The target was an HTH hxlR-type domain-containing protein from Lactobacillales.

Target sequence: MEKERCLRELALPLLGKWSIFIVLTLSEEEMYFAQLEREIGMISRKMLSQTLNDLIEIHIVYKKGESSTGQKTYYGLTPLGKSLLPHVYGLKNWMIANEEFLRKK

Starting antibody Fv, numbered sequentially along each chain: VH: EVQLVQSGAEVKKPGESLKISCKGSGYDFTYFDIGWVRQMPGKGLEWMGIIFILGSIIRYSPSFQGQVTISADKSITTAYLQWSSLKASDTAMYYCARGGPWFSRYFKYWGQGTLVTVSS VL: DIVMTQTPLSSPVTLGQPASISCRSSQSLLGSDGFNKLSWLQQRPGQPPRLLIYKGSLRKSGVPDRFSGSGAGTDFTLKISRVEAEDVGVYYCMQDLELPFTFGGGTKVEIK

Backbone model:
């Protein structure tokens, strides 16, 4: 009998500091690791690798290509991952609509 | 393939109204911003304002606030720039441009431009 | 408003030689995310602007690697390592740190 993770545990990969930024960065095209690192900026290679693996585990991100020495590995959004985008964009819209209040000291 | 296709050139007289369009395709129109940029003859580029399509939220440059109206129709993936009463000084090339993903504010894709000529 | 000053106004260049365009902002363009909020646009004769460089130094996909952006804070440079005939046009810098977004006055690159 396979152990089921509770929904809160499945949500944790999405609530990481970099998770939504990675999803957004992959929203328009597949990228290899170095491209993602450059596009996101202030993320360590260790943190990028860990976050990608977490997102792969919950089927939001897929990994393509063999990661053996010298071969590039590409990352992209699964169909499930793409289905998350409308909700992420909804958060963006909410922030824009409330920008004035969010900027108050 | 992301494309922004603008309506054709316009020749108008002072005092007339005008509404020009920018149709987006090749992406989910609702989730990206559309900005408008003016280029007067022989001059540089001027940012006029931006519309955040999903919530229909509009931000104007102070120089253009009250001078133009920015709007969009999501059902036909089209943004608009509109004047209620044109002036000769409105003669210019007008571009629409789409921002990047999330809160990226740089203009990644541009329309072909709409030349507006206002003369007596 | 952030003022963007470009130099030179005109840059006649021999085909195959490098060109360098400067952009200076009235205040730092460095964002809290560590990226400079500066873009470089190219406008060929009779064409709309197109994005070359964003976030100060990142090249848009499909832009030739002879284009490079550098600098930080208030001083930025666009370099074309080997000018080709298709590079003729006007180049603009743009800041997107704060509204209203503002452009430099433009630099015309032409073959002499």

Every structure and binding outcome described here came from computation rather than experiment.

The first design, heavy-chain F32->R in CDR-H1, was computed to be neutral. Phenylalanine had rested against target E28, whereas arginine formed a salt bridge with it and hydrogen bonds to target S27 and Y89. The cost of stripping water from these polar groups may have offset the new bonds. The starting sequence remained the running best.

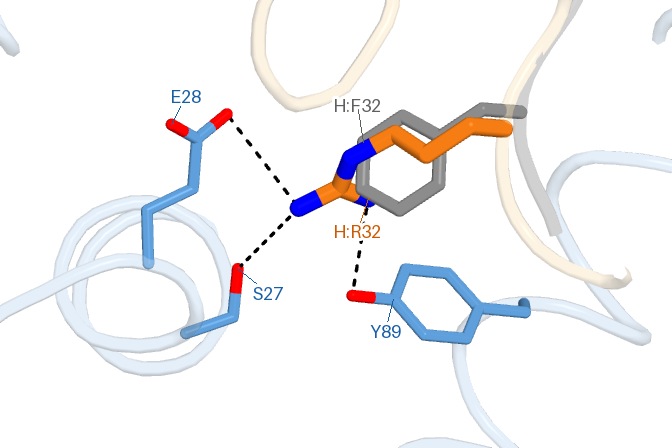
Heavy-chain F32->R, with the old side chain in gray, the new one in orange, and target S27, E28 and Y89 in blue. Here and below, any dashes link polar atoms that lie close in one sampled model; the text counts only contacts that most of the models share.

Light-chain S32->I, in CDR-L1, made no appreciable computed difference and was set aside. Neither serine nor isoleucine kept a consistent contact with the target, so the added hydrophobic surface apparently had nothing to meet.

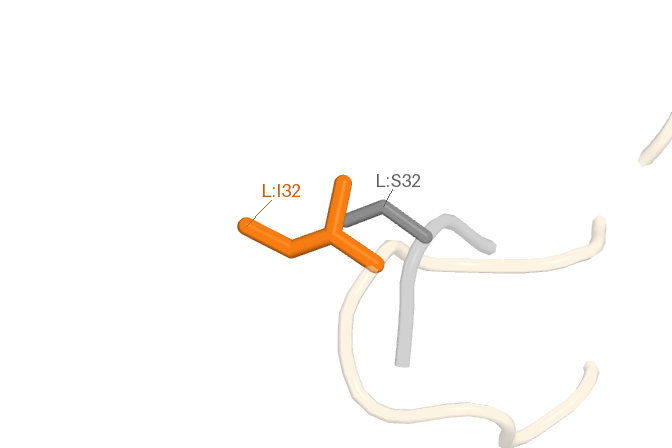
Light-chain S32->I, with no target residue near enough to draw.

In CDR-H3, heavy-chain W102->G was computed to be favorable. Tryptophan had lain against target L24, V88, L91 and K92. Glycine gave up that packing, but kept the backbone hydrogen bond to target K92 and added one to Y89. Meanwhile, heavy-chain F103 left target I96 and gained F21 and L24. Removing the bulky ring probably let the loop and its neighboring phenylalanine settle more comfortably. This design became the running best.

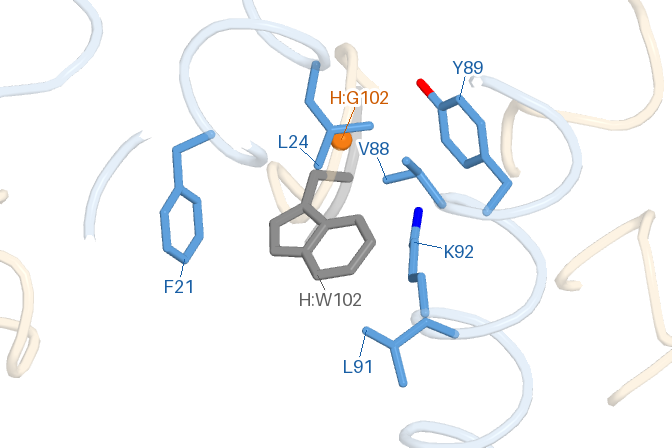
Heavy-chain W102->G with target F21, L24, V88, Y89, L91 and K92.

A design pairing heavy-chain F103->M and Y109->L, both in CDR-H3, was computed to be unfavorable. Methionine still reached target L24, K92 and M95 but lost F21, while leucine lost the tyrosine's faint contact with target E28. The missing aromatic contact was a plausible cause, although the pairing left the blame unresolved. Neither replacement was kept.

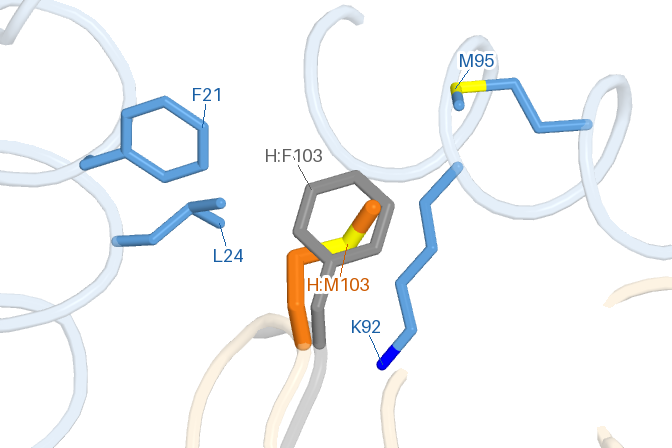
Heavy-chain F103->M with target F21, L24, K92 and M95.

Light-chain K37->Y, in CDR-L1, was computed to be neutral, and the running best stood. Neither residue engaged the target steadily. A salt bridge appeared elsewhere, between heavy-chain R105 and target E99, without a net predicted benefit.

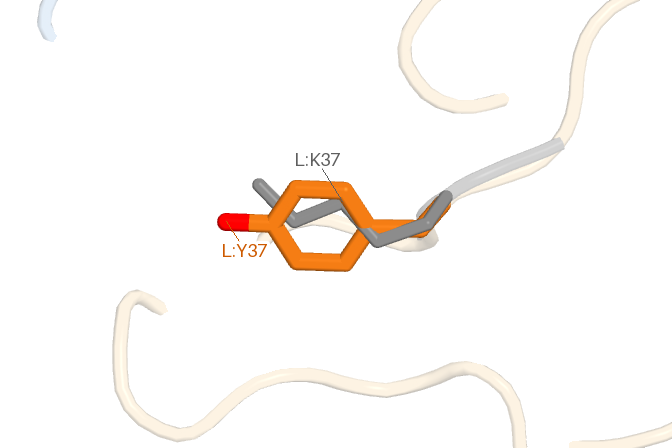
Light-chain K37->Y, with no target residue close enough to show.

The CDR-H2 replacement heavy-chain F52->V was computed to be unfavorable and was dropped. Both side chains touched target I96, but the small, branched valine presumably covered it less fully than the flat ring had.

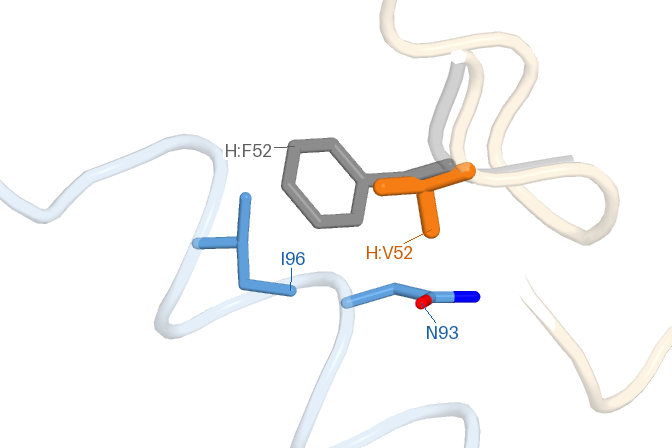
Heavy-chain F52->V with target N93 and I96.

With the framework replacement light-chain Y54->K, the prediction was essentially unchanged. Tyrosine had leaned on target E39 and hydrogen-bonded to it, while lysine formed a salt bridge instead. These seemed to be comparable ways of meeting the acidic side chain, and tyrosine stayed.

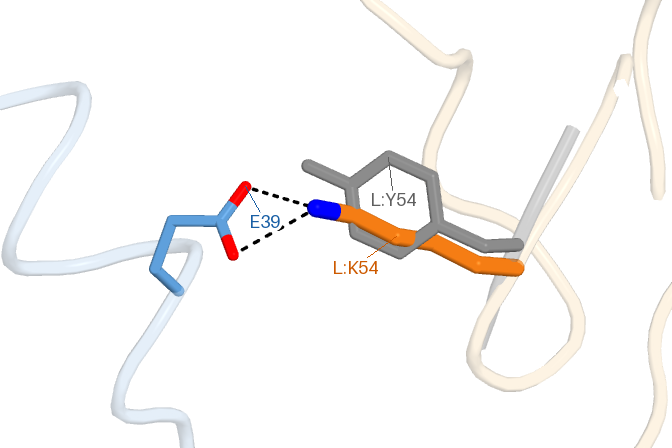
Light-chain Y54->K beside target E39.

Heavy-chain F103->E, in CDR-H3, was computed to be strongly unfavorable. Of the phenylalanine's contacts with target F21, L24, K92 and M95, glutamate retained only F21, and the backbone hydrogen bond from heavy-chain G102 to target Y89 also disappeared. A charged carboxylate was probably costly to bury in this largely hydrophobic patch. The design was discarded.

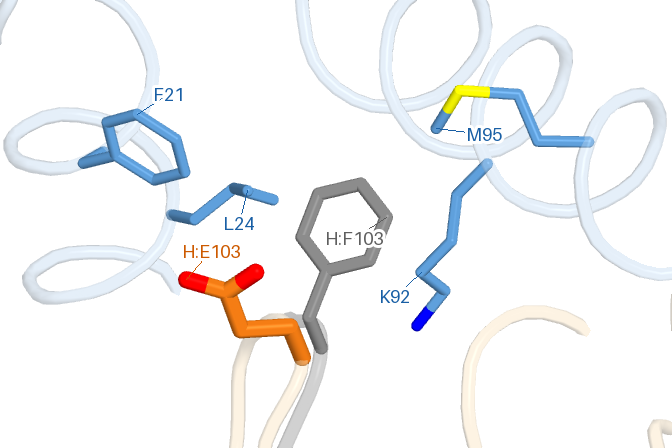
Heavy-chain F103->E among target F21, L24, K92 and M95.

Back in CDR-H2, heavy-chain F52->M was computed to be unfavorable and was not kept. Methionine preserved the contact with target I96, but heavy-chain R59 lost its hydrogen bond to that residue's backbone. Together with the valine result, this suggested that hydrophobicity alone was insufficient and that the shape of a ring mattered.

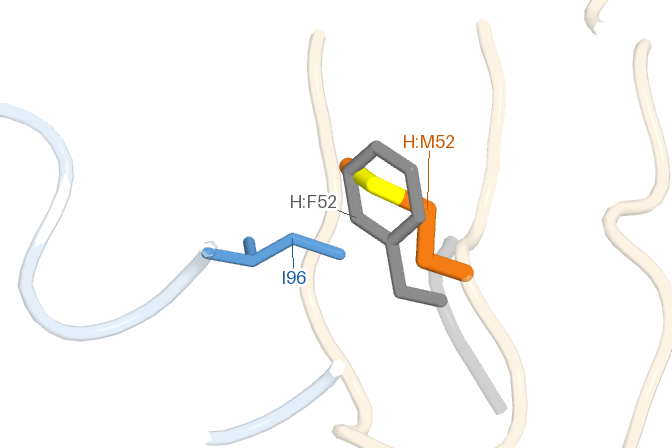
Heavy-chain F52->M beside target I96.

The design carrying heavy-chain P101->I in CDR-H3 was computed to be level with the running best. Proline had only grazed target L24, S27, E28 and Y89, whereas isoleucine sat against target T25 and E28. The firmer contact brought no clear advantage, so proline remained.

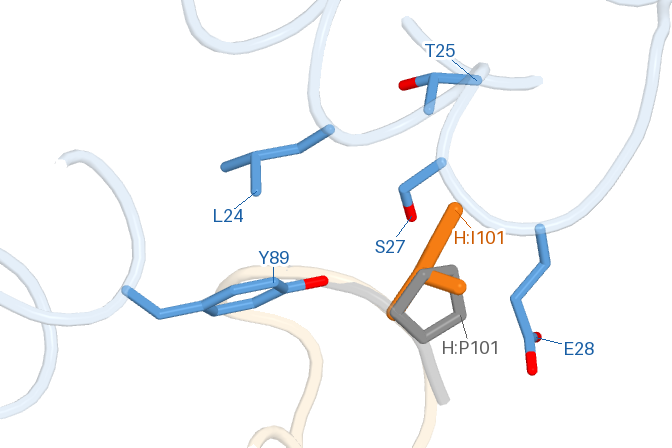
Heavy-chain P101->I with target L24, T25, S27, E28 and Y89.

Together, heavy-chain Y31->F in CDR-H1 and F52->Y in CDR-H2 were computed to be favorable. Heavy-chain F31 kept the tyrosine's contacts with target P86 and Y89 and added L85, while heavy-chain Y52 maintained an aromatic ring against target I96. Shedding a hydroxyl may have suited the nonpolar surface around target L85, but neither replacement was tested alone, so neither could take the credit. Both entered the running best.

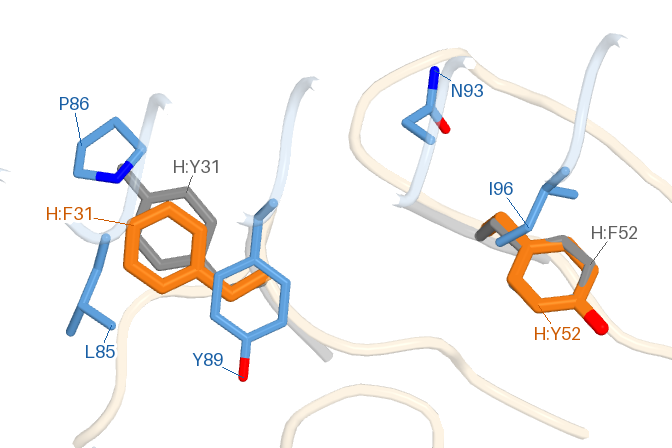
Heavy-chain Y31->F and F52->Y with target L85, P86, Y89, N93 and I96.

Heavy-chain G55->Y, in CDR-H2, was computed to be neutral and was left out. Tyrosine kept glycine's backbone hydrogen bond to target N93 and spread over G90, N93 and W94. Heavy-chain I57 also reached target N93, but light-chain L58 lost target R38, so gains and losses may have balanced.

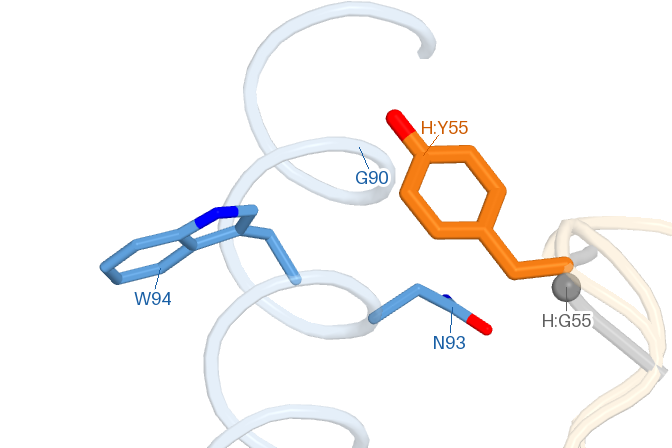
Heavy-chain G55->Y with target G90, N93 and W94.

In CDR-L1, light-chain F35->Q was computed to be favorable. Phenylalanine had lain across target E39, I40 and G41, whereas glutamine hydrogen-bonded to the backbone of target R38, E39 and I40. A target helix gave way to a loop here, and such ends often expose backbone groups, which likely suited an amide better than a nonpolar ring. Although heavy-chain L54 lost a contact with target Y89, this design became the running best.

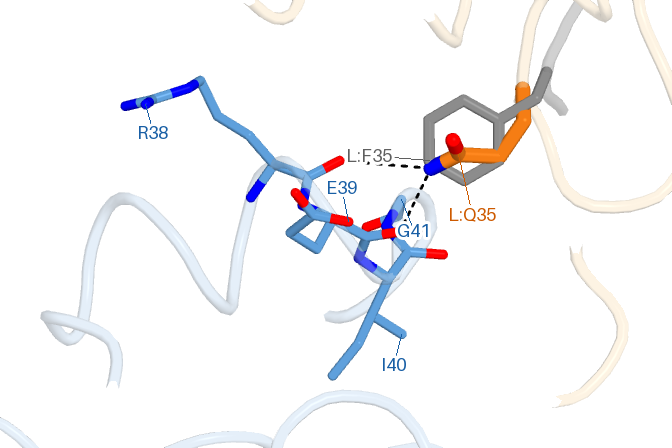
Light-chain F35->Q with target R38, E39, I40 and G41.

Light-chain L58->T, in CDR-L2, was computed to be unfavorable. Leucine had nestled against target R38 and E39, while threonine merely brushed E39, probably being too short to cover their aliphatic stems. Heavy-chain L54 regained target Y89, but the running best held.

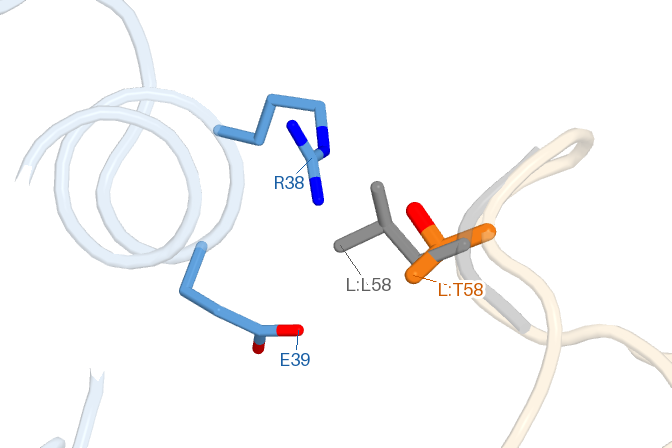
Light-chain L58->T beside target R38 and E39.

For heavy-chain L54->G in CDR-H2, the computed outcome was neutral. Leucine's contact with target N93 faded, and heavy-chain T30 and F31 gained backbone hydrogen bonds to target N93 and K92, respectively. In exchange, heavy-chain G55 and R59 lost their hydrogen bonds to target N93 and I96, and heavy-chain F103 lost target M95. This apparently even trade was not carried forward.

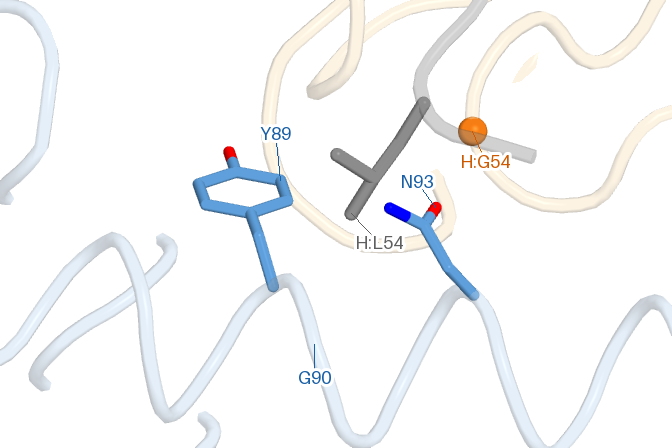
Heavy-chain L54->G with target Y89, G90 and N93.

The CDR-L2 replacement light-chain L58->Y was computed to be unfavorable. Tyrosine kept leucine's contact with target R38 and hydrogen-bonded to its backbone, but no longer rested on E39. Light-chain Q35 lost its bond to the target E39 backbone and heavy-chain F103 lost target M95, though heavy-chain L54 regained target Y89. Both alternatives to leucine had loosened contact with target E39, suggesting a preference for its size and shape. Leucine stayed.

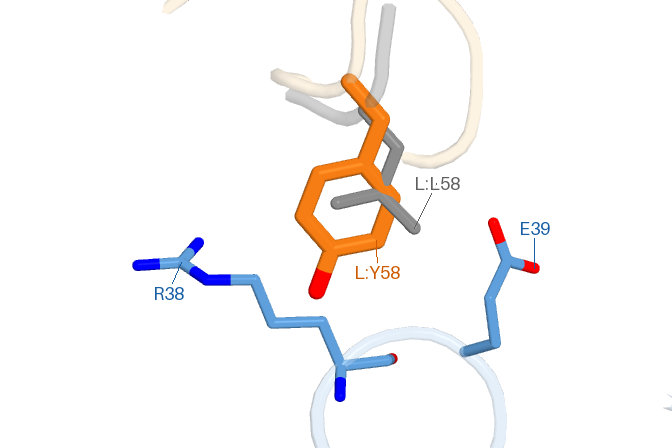
Light-chain L58->Y beside target R38 and E39.

Heavy-chain F103->Y, in CDR-H3, was computed to be unfavorable and was dropped. Like phenylalanine, tyrosine met target F21, L24, K92 and M95, and heavy-chain L54 gained target Y89, so the contacts did not explain the result. Burying the added hydroxyl may have carried a cost.

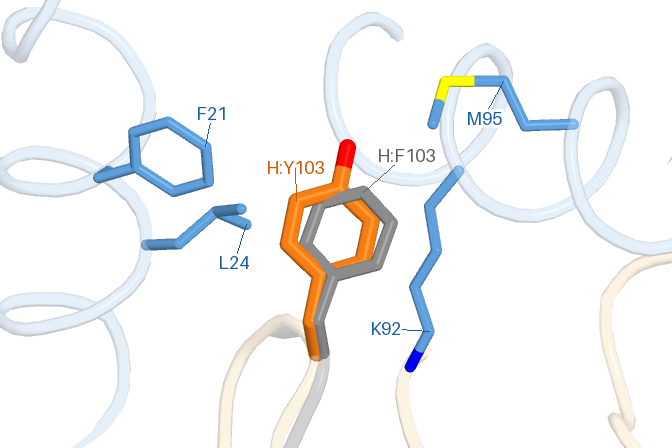
Heavy-chain F103->Y among target F21, L24, K92 and M95.

The best design overall combined heavy-chain Y31->F, F52->Y and W102->G with light-chain F35->Q. It was computed to be far more favorable than the start, with moderate confidence in its predicted interface.

Its sequence: VH: EVQLVQSGAEVKKPGESLKISCKGSGYDFTFFDIGWVRQMPGKGLEWMGIIYILGSIIRYSPSFQGQVTISADKSITTAYLQWSSLKASDTAMYYCARGGPGFSRYFKYWGQGTLVTVSS VL: DIVMTQTPLSSPVTLGQPASISCRSSQSLLGSDGQNKLSWLQQRPGQPPRLLIYKGSLRKSGVPDRFSGSGAGTDFTLKISRVEAEDVGVYYCMQDLELPFTFGGGTKVEIK

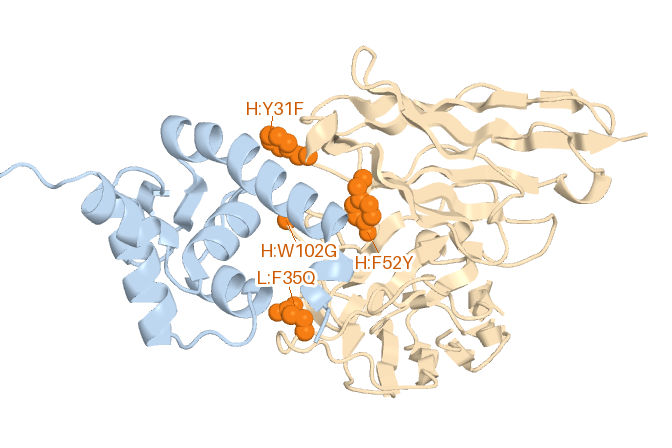
The whole final complex, with the target in pale blue, the antibody in pale orange, and side chains differing from the start as orange spheres.

Against this target, the predictions favored phenylalanine at heavy-chain 103, facing target F21, L24, K92 and M95, with glycine rather than tryptophan beside it at 102. They also favored aromatic rings at heavy-chain 31, over target L85, P86 and Y89, and at heavy-chain 52, against target I96, with phenylalanine and tyrosine supported only as a pair. Around target R38 to I40, they preferred a hydrogen-bonding amide at light-chain 35 and a medium-sized aliphatic side chain, leucine, at light-chain 58.

Polar contacts completed the modelled interface. Heavy-chain R98 and K108 paired with target E28, light-chain Y54 and K55 engaged target E39, and heavy-chain G55 and R59 bonded to target N93 and I96. Of these, only light-chain 54 and heavy-chain 55 were varied, each without a net effect, and added contacts alone did not guarantee a gain. The changes that the predictions argued against were a charge or hydroxyl at heavy-chain 103, loss of the ring at heavy-chain 52, and a short polar or bulky aromatic side chain at light-chain 58.